The target was the bacterial ribonuclease VapC.

Target sequence: MKLQKIVVDTSVIVKWLVTDNELYVNKAQQLLKDAIKGKITLLAPSLARYELGNSIVKRKMELPFAFDALATSYKAPVNFINETEDLALLTYRIAHEYGITYYDASFIALAREEGDVLITDNPKHQAKIKEVKVVALKDY

Starting minibinder sequence: MKYSKAELIAEVAKVLKRISKEIPNEDTEKVAEEPERVMPVYDDDDDIIYVWFFGRLYEYDVETKRLKER

Predicted starting complex, target first:
Amino acid sequence: MKLQKIVVDTSVIVKWLVTDNELYVNKAQQLLKDAIKGKITLLAPSLARYELGNSIVKRKMELPFAFDALATSYKAPVNFINETEDLALLTYRIAHEYGITYYDASFIALAREEGDVLITDNPKHQAKIKEVKVVALKDY
Amino acid sequence: MKYSKAELIAEVAKVLKRISKEIPNEDTEKVAEEPERVMPVYDDDDDIIYVWFFGRLYEYDVETKRLKER
Repeated sequence: MKLQKIVVDTSVIVKWLVTDNELYVNKAQQLLKDAIKGKITLLAPSLARYELGNSIVKRKMELPFAFDALATSYKAPVNFINETEDLALLTYRIAHEYGITYYDASFIALAREEGDVLITDNPKHQAKIKEVKVVALKDY
Repeated sequence: MKYSKAELIAEVAKVLKRISKEIPNEDTEKVAEEPERVMPVYDDDDDIIYVWFFGRLYEYDVETKRLKER
């Protein structure tokens, strides 16, 4: 049986690492449980590692908790995918067409080329993009 | 869910204390004192709590109390 490939954005991954009154934590936990049990495959562009690090920095967490969160992010069951030339060109086309950042477009491009769906905590700008199915975390 | 949030946090606290005793340092001890800041994954099918702690994944069998690094 072919496993569903789900691209998650950084907002979803962060919910596994920090407990600062986030919404839909139960849905984030279900994604993680399903991945641990081998029911789905989780993907993200490698850029997400830097966004995660920066998100931790912005929270000004005490070092023990920041180190725990950061180390844990490296063991989360997410396959971080390096950009290829083909992905970069697609990413730029999406960013150009929809007037979004290259960074935001990279998640969409990955979902189109390697995944089945993009899951995000806040699908404001992504919901209008026709190239990929976008699902809000709350709807998982 | 078989366990309430408070019950789950209590089990996580026990797990983190066991782990931190094996890897004692100031950072691990501090995190272990605040189990509510750790986000466990509870598998109600197998009655297992998954806990990440400083990049290590632990499986805790709630019934047998067996703790194993995955």

All structures and binding effects described here were computed, and only experiment could confirm them.

## Round 1: E34→M/R37→Y

The binder's loop residues E34 and R37 both lay against target F65. E34 sat near the like-charged target E62, with which R37 formed a salt bridge. Predicted binding for E34→M/R37→Y was far weaker than for the baseline, the starting design. The variant could not be placed on the target with confidence. Losing the salt bridge may have contributed, but the changes were not separated.

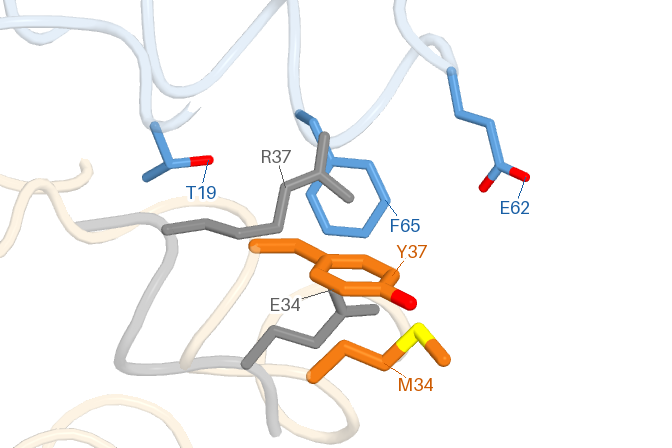
E34→M/R37→Y is shown near target T19, E62 and F65, with old side chains in gray, new ones in orange and target residues in blue. Only one of the repeated predictions is pictured each time, with dashes for its possible hydrogen bonds; the text counts only contacts that most of the models share.

## Round 2: V31→S/V38→Y

V31, in the binder's second helix, rested on target P64, F65 and D68, while loop residue V38 only grazed D68. Where V31→S/V38→Y was made, modelled affinity slipped. No reliable bound structure emerged. Serine may have suited the largely nonpolar patch poorly, although the bulky tyrosine could also have been responsible.

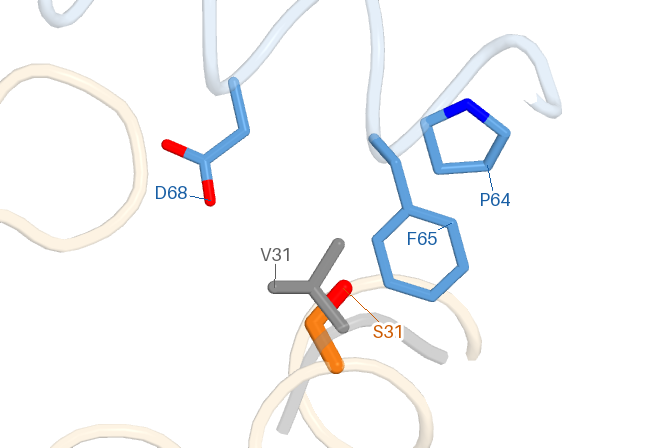
V31→S is shown with target P64, F65 and D68.

## Round 3: F53→H/F54→S

Binder F53 brushed target D68 and T72, and F54 lay against target F67 and D68, with a backbone hydrogen bond to the latter. With F53→H/F54→S, computed affinity fell sharply. The binding position was uncertain, but stripping away the ring beside F67 was a plausible cause, as was disturbing the binder's own fold.

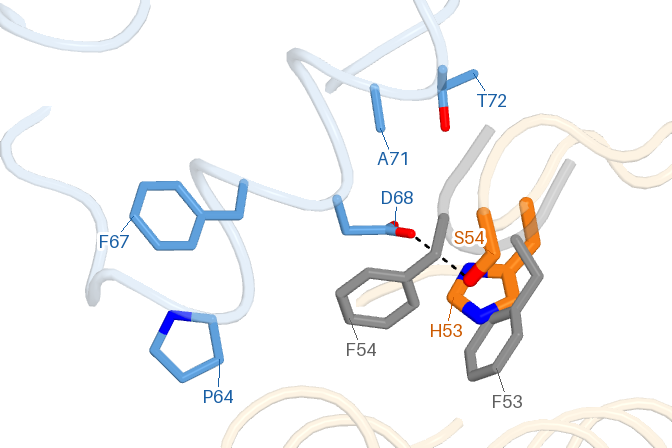
F53→H/F54→S is shown with target P64, F67, D68, A71 and T72.

## Round 4: D44→S

D44, in a binder loop, formed a salt bridge with target K33. The D44→S variant looked neither better nor worse than the baseline in predicted binding, and was not kept. Serine made no lasting contact with the target, so the bridge appeared dispensable, perhaps because water competes well for exposed charges.

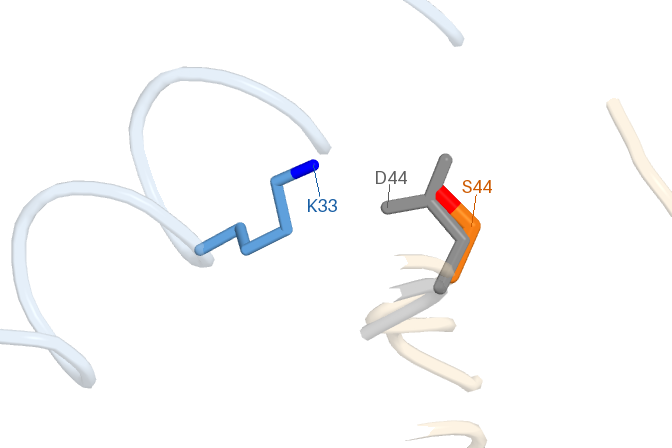
D44→S is shown with target K33.

## Round 5: V31→P/R70→Q

Binder V31 covered target P64, F65 and D68, and the terminal R70 just reached target I36. Computed binding strength for V31→P/R70→Q was much lower than for the baseline. No dependable arrangement of the complex was found. Proline lacks the backbone amide hydrogen that a helix needs and may have distorted this one, though a role for R70→Q remained possible.

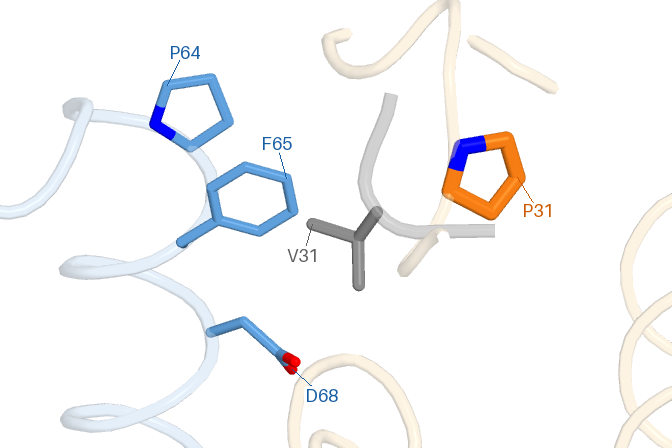
V31→P is shown with target P64, F65 and D68.

## Round 6: N25→D/E34→N

Binder N25 had no persistent target contact, whereas E34 touched target F65 and lay close to the acidic target E62. Where N25→D/E34→N was made, predicted affinity climbed, and the variant became the baseline. N34 retained the F65 contact without the negative charge, and D25 stayed clear of the target. Relief of repulsion was the likeliest explanation, although neither change was tested alone.

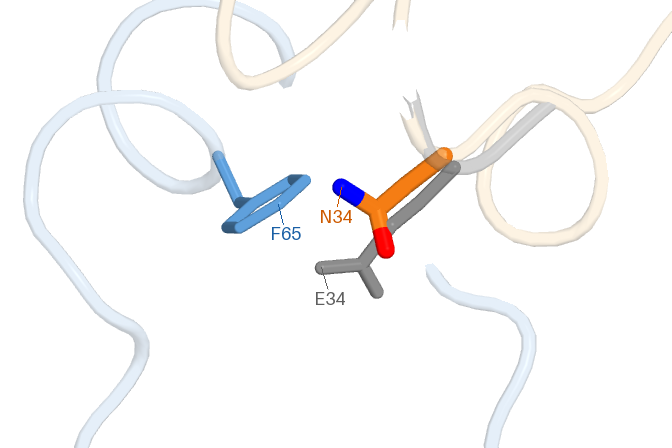
E34→N is shown with target F65.

## Round 7: W52→F

W52, on the binder's second strand, lay against target T72, K75 and P77. With W52→F, modelled affinity rose substantially, and the change was carried forward. Phenylalanine kept T72 and K75, left P77, and reached target L32, I36 and A76, while binder L57 came to rest on target K75. The smaller ring probably settled more snugly into this largely hydrophobic site between target helices.

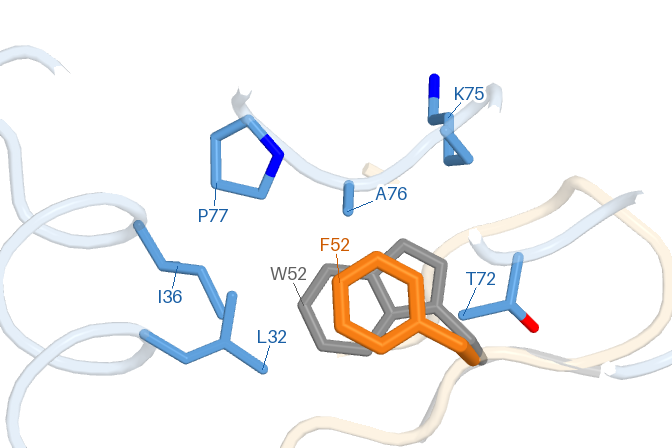
W52→F is shown with target L32, I36, T72, K75, A76 and P77.

## Round 8: M39→L/F53→Y

Binder loop residue M39 contacted target W16, V18 and T19, and F53 skimmed target D68. The M39→L/F53→Y variant looked like a far worse binder than the baseline in the prediction. L39 only grazed T19, and Y53 remained marginal. Binder D27 gained target F67, but binder D43 lost target K33 and K37, including its salt bridge. These distant effects suggested that the binder had shifted, without revealing which change moved it.

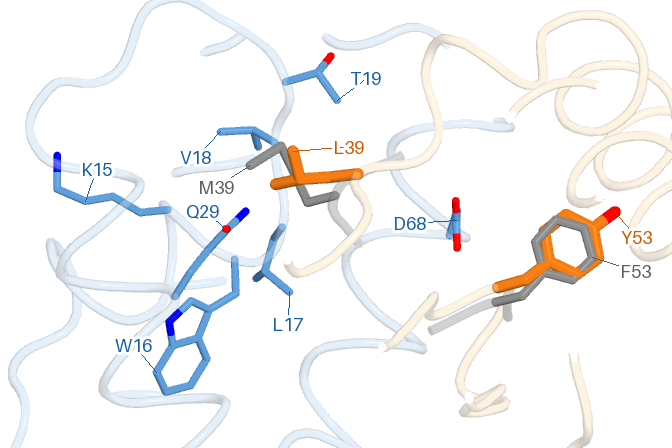
M39→L/F53→Y is shown with target residues including W16, V18, T19 and D68.

## Round 9: V41→I/D45→R

V41, on the binder's first strand, sat against target L32, K33 and I36, while D45 lightly touched target K37. Predicted binding for V41→I/D45→R was weaker than for the baseline. Isoleucine lost I36, and the arginine lay near the like-charged target K39. Poorer fit, repulsion from this lysine-rich stretch, or both could have accounted for the decline.

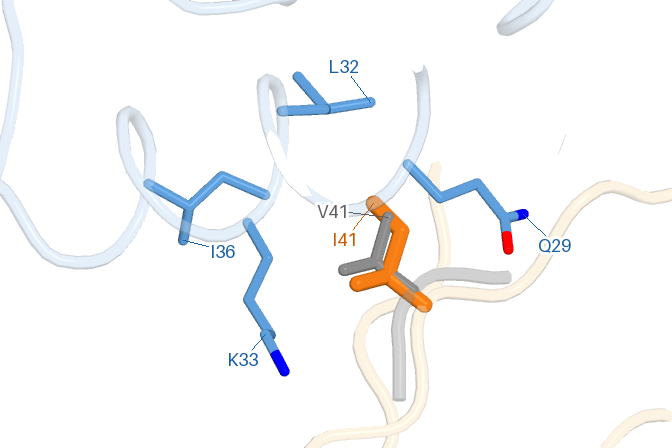
V41→I is shown with target Q29, L32, K33 and I36.

## Round 10: V31→A/Y50→A

Binder V31 met target P64, F65 and D68, and Y50, on the second strand, leaned on target I36. Where V31→A/Y50→A was made, computed affinity dropped steeply. The variant had no trustworthy binding position. Both changes removed nonpolar surface, at separate parts of the interface, and either may have left a gap.

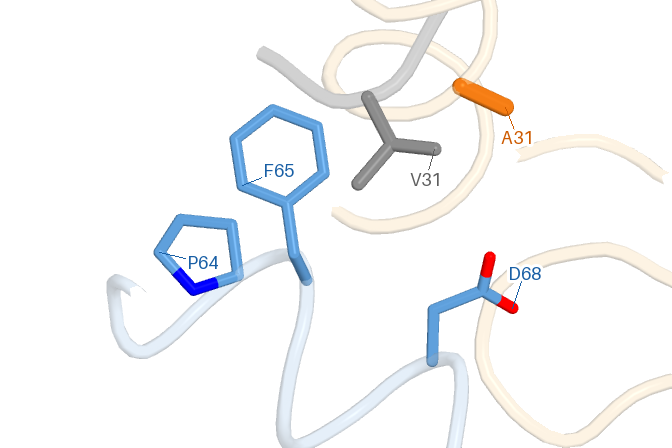
V31→A is shown with target P64, F65 and D68, the variant being laid onto the earlier design's pose.

## Round 11: K30→E

K30, in the binder's second helix, lay along target P64 and F65. With K30→E, predicted affinity stayed about where it was, and the baseline was retained. Glutamate touched the same residues, suggesting that the aliphatic stem of the side chain mattered more here than its charge.

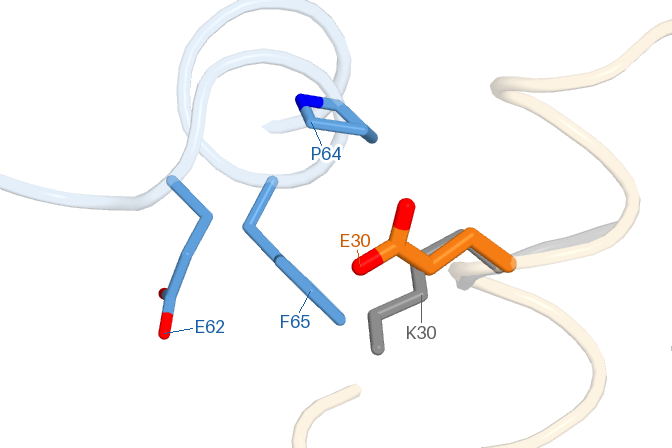
K30→E is shown with target E62, P64 and F65.

## Round 12: E36→D/L57→M

Binder E36 grazed target T19, and L57, on the third strand, rested on target K75. The E36→D/L57→M variant looked about level with the baseline in modelled binding and was set aside. D36 still only brushed T19, while M57 kept K75 and added target I36. Both changes preserved the original chemistry, and the extra contact brought no evident benefit.

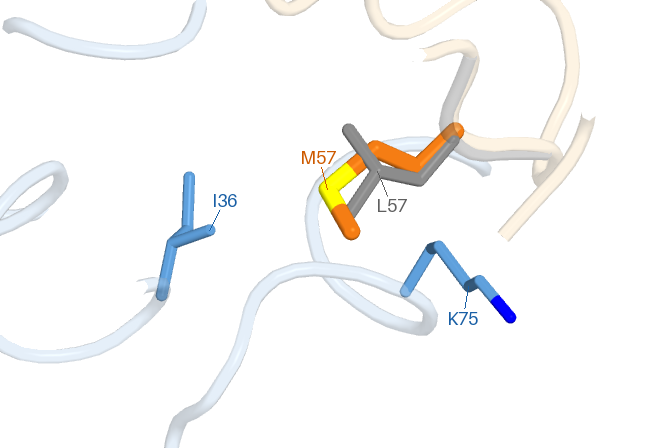
L57→M is shown with target I36 and K75.

## Round 13: V41→Y

Binder V41 nestled against target L32, K33 and I36. Computed binding strength for V41→Y was far below that of the baseline. Tyrosine touched target Q29 and L32 but neither K33 nor I36. Binder F52 also lost target I36, and binder L57 lost target K75. The ring was probably too large for the site and pushed the sheet away from the target.

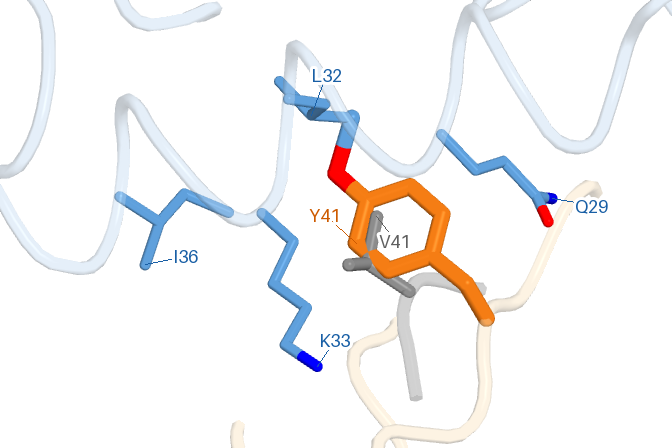
V41→Y is shown with target Q29, L32, K33 and I36.

## Round 14: N34→T/R37→Y

Binder N34 and R37 both touched target F65, and R37 paired with target E62. Where N34→T/R37→Y was made, predicted affinity fell markedly. Both new residues kept F65, but the salt bridge disappeared and binder V31 lost target D68. R37→Y had also featured in round 1, which suggested that a ring could not replace the positive charge, though each time position 34 had changed too.

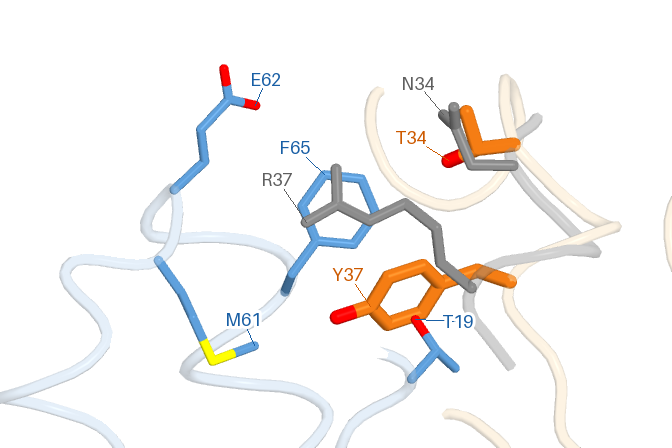
N34→T/R37→Y is shown with target T19, M61, E62 and F65.

## Round 15: V31→L/L57→W

Binder V31 contacted target P64, F65 and D68, and L57 contacted target K75. With V31→L/L57→W, modelled affinity declined greatly. L31 lost P64, and W57 exchanged K75 for target I36. Binder K30 traded P64 for a salt bridge to target E62, and binder F52 lost K75. Either larger side chain could have crowded its site and displaced its neighbours.

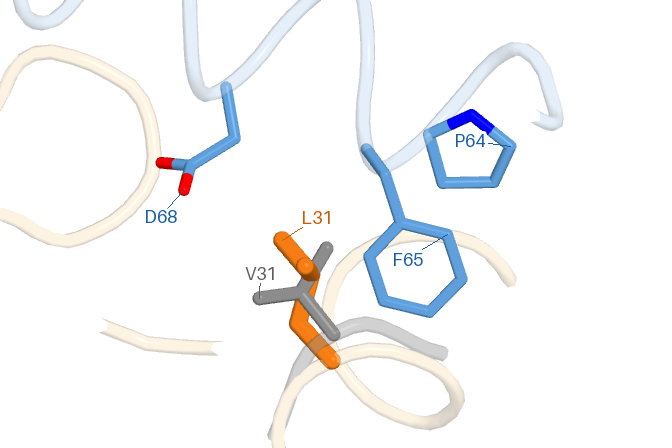
V31→L is shown with target P64, F65 and D68.

## Round 16: M39→L/P40→S

Binder M39 lay on target W16, V18 and T19, and P40 made a backbone hydrogen bond to target Q29. The M39→L/P40→S variant looked like a better binder than the baseline in the prediction, and replaced it.

L39 now sat among target W16, L32 and T72, although binder F52 lost L32. S40 kept the Q29 bond and hydrogen-bonded to target N21 through both backbone and side chain. The backbones of binder E36 and V38 also bonded to N21, and binder L8 met target L23. Replacing proline supplied an amide hydrogen and a hydroxyl, which plausibly helped organize this network. M39→L had been part of a large predicted loss in round 8, so its value may have depended on the accompanying change.

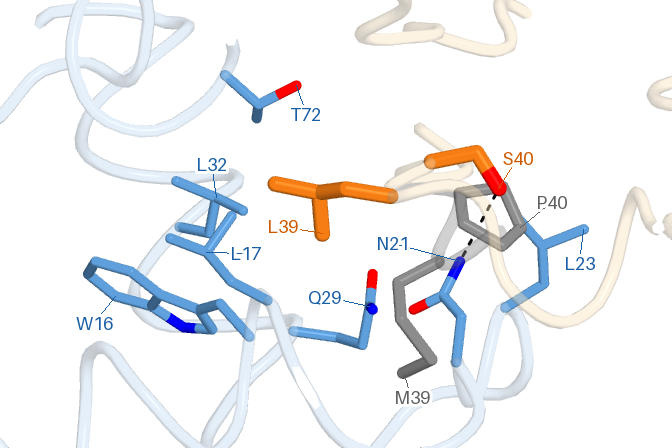
M39→L/P40→S is shown with target residues including W16, N21, L23, Q29, L32 and T72.

## Round 17: K30→N/L39→F

Binder K30 now touched target F65, and L39 occupied the site formed by target W16, L32 and T72. Predicted binding for K30→N/L39→F was much weaker than for the baseline. N30 contacted target P64 instead, and F39 added target L17. However, the backbone bonds from binder E36 and V38 to target N21 were lost, as was the S40 side-chain bond. The ring may have levered the loop out of position, although K30→N could have contributed.

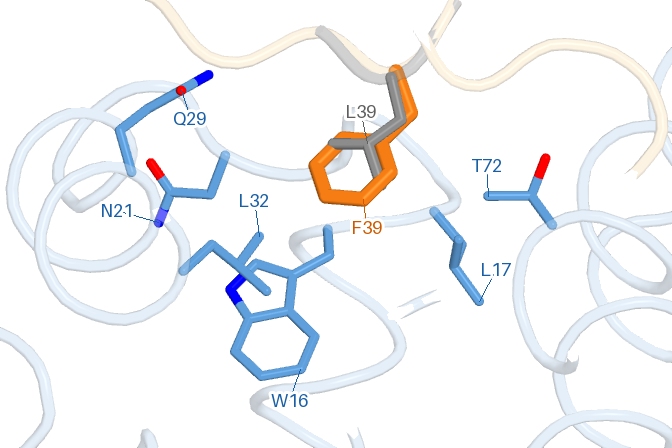
L39→F is shown with target W16, L17, N21, Q29, L32 and T72.

## Round 18: E29→I/R37→K

Binder E29 had no consistent target contact, while R37 touched target F65 and bridged to target E62. Where E29→I/R37→K was made, computed affinity was essentially preserved, and the baseline stood. I29 remained off the interface. K37 of the binder kept F65 and formed a salt bridge with target D20 instead, suggesting that either nearby acid could serve as a partner.

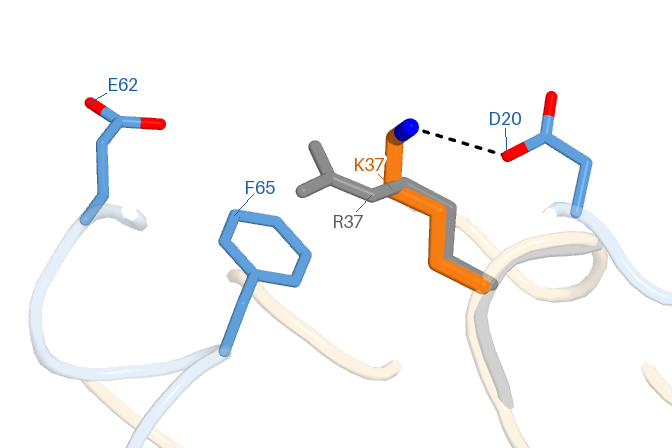
R37→K is shown with target D20, E62 and F65.

## The resulting design and the preferences of VapC

The best design came from round 16 and carried N25→D/E34→N/M39→L/P40→S/W52→F. Its interface was modelled with confidence, and it was predicted to bind far better than the starting design.

Final sequence: MKYSKAELIAEVAKVLKRISKEIPDEDTEKVAENPERVLSVYDDDDDIIYVFFFGRLYEYDVETKRLKER

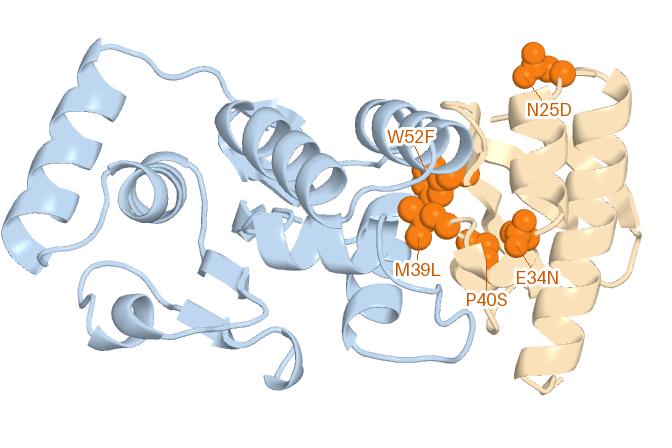
The whole final complex is shown with the target in pale blue, the binder in pale orange and the side chains that differ from the start as orange spheres.

The predictions favored nonpolar side chains of closely matched size at the centre of the interface. The clearest cases were phenylalanine over tryptophan at binder position 52, facing target I36, T72, K75 and A76, and valine over tyrosine at 41, facing target L32, K33 and I36. Evidence from paired changes supported keeping binder V31 on target P64 and F65, binder F54 on target F67, and binder Y50 on target I36. Binder L39 suited the site at target W16 when accompanied by S40, which hydrogen-bonded to target N21 and Q29.

Around this centre, the predictions favored a neutral residue at binder position 34 and arginine or lysine at 37, near target E62 and D20. Acidic binder residues at 43 to 46 complemented the lysines of the target, although the D44 salt bridge was expendable, and position 30 tolerated charge reversal. The changes to avoid, on these predictions, were a bulky ring at 41 and, less certainly, rings at 37 or 39, tryptophan at 57, a positive charge at 45, and any of the replacements tried for V31.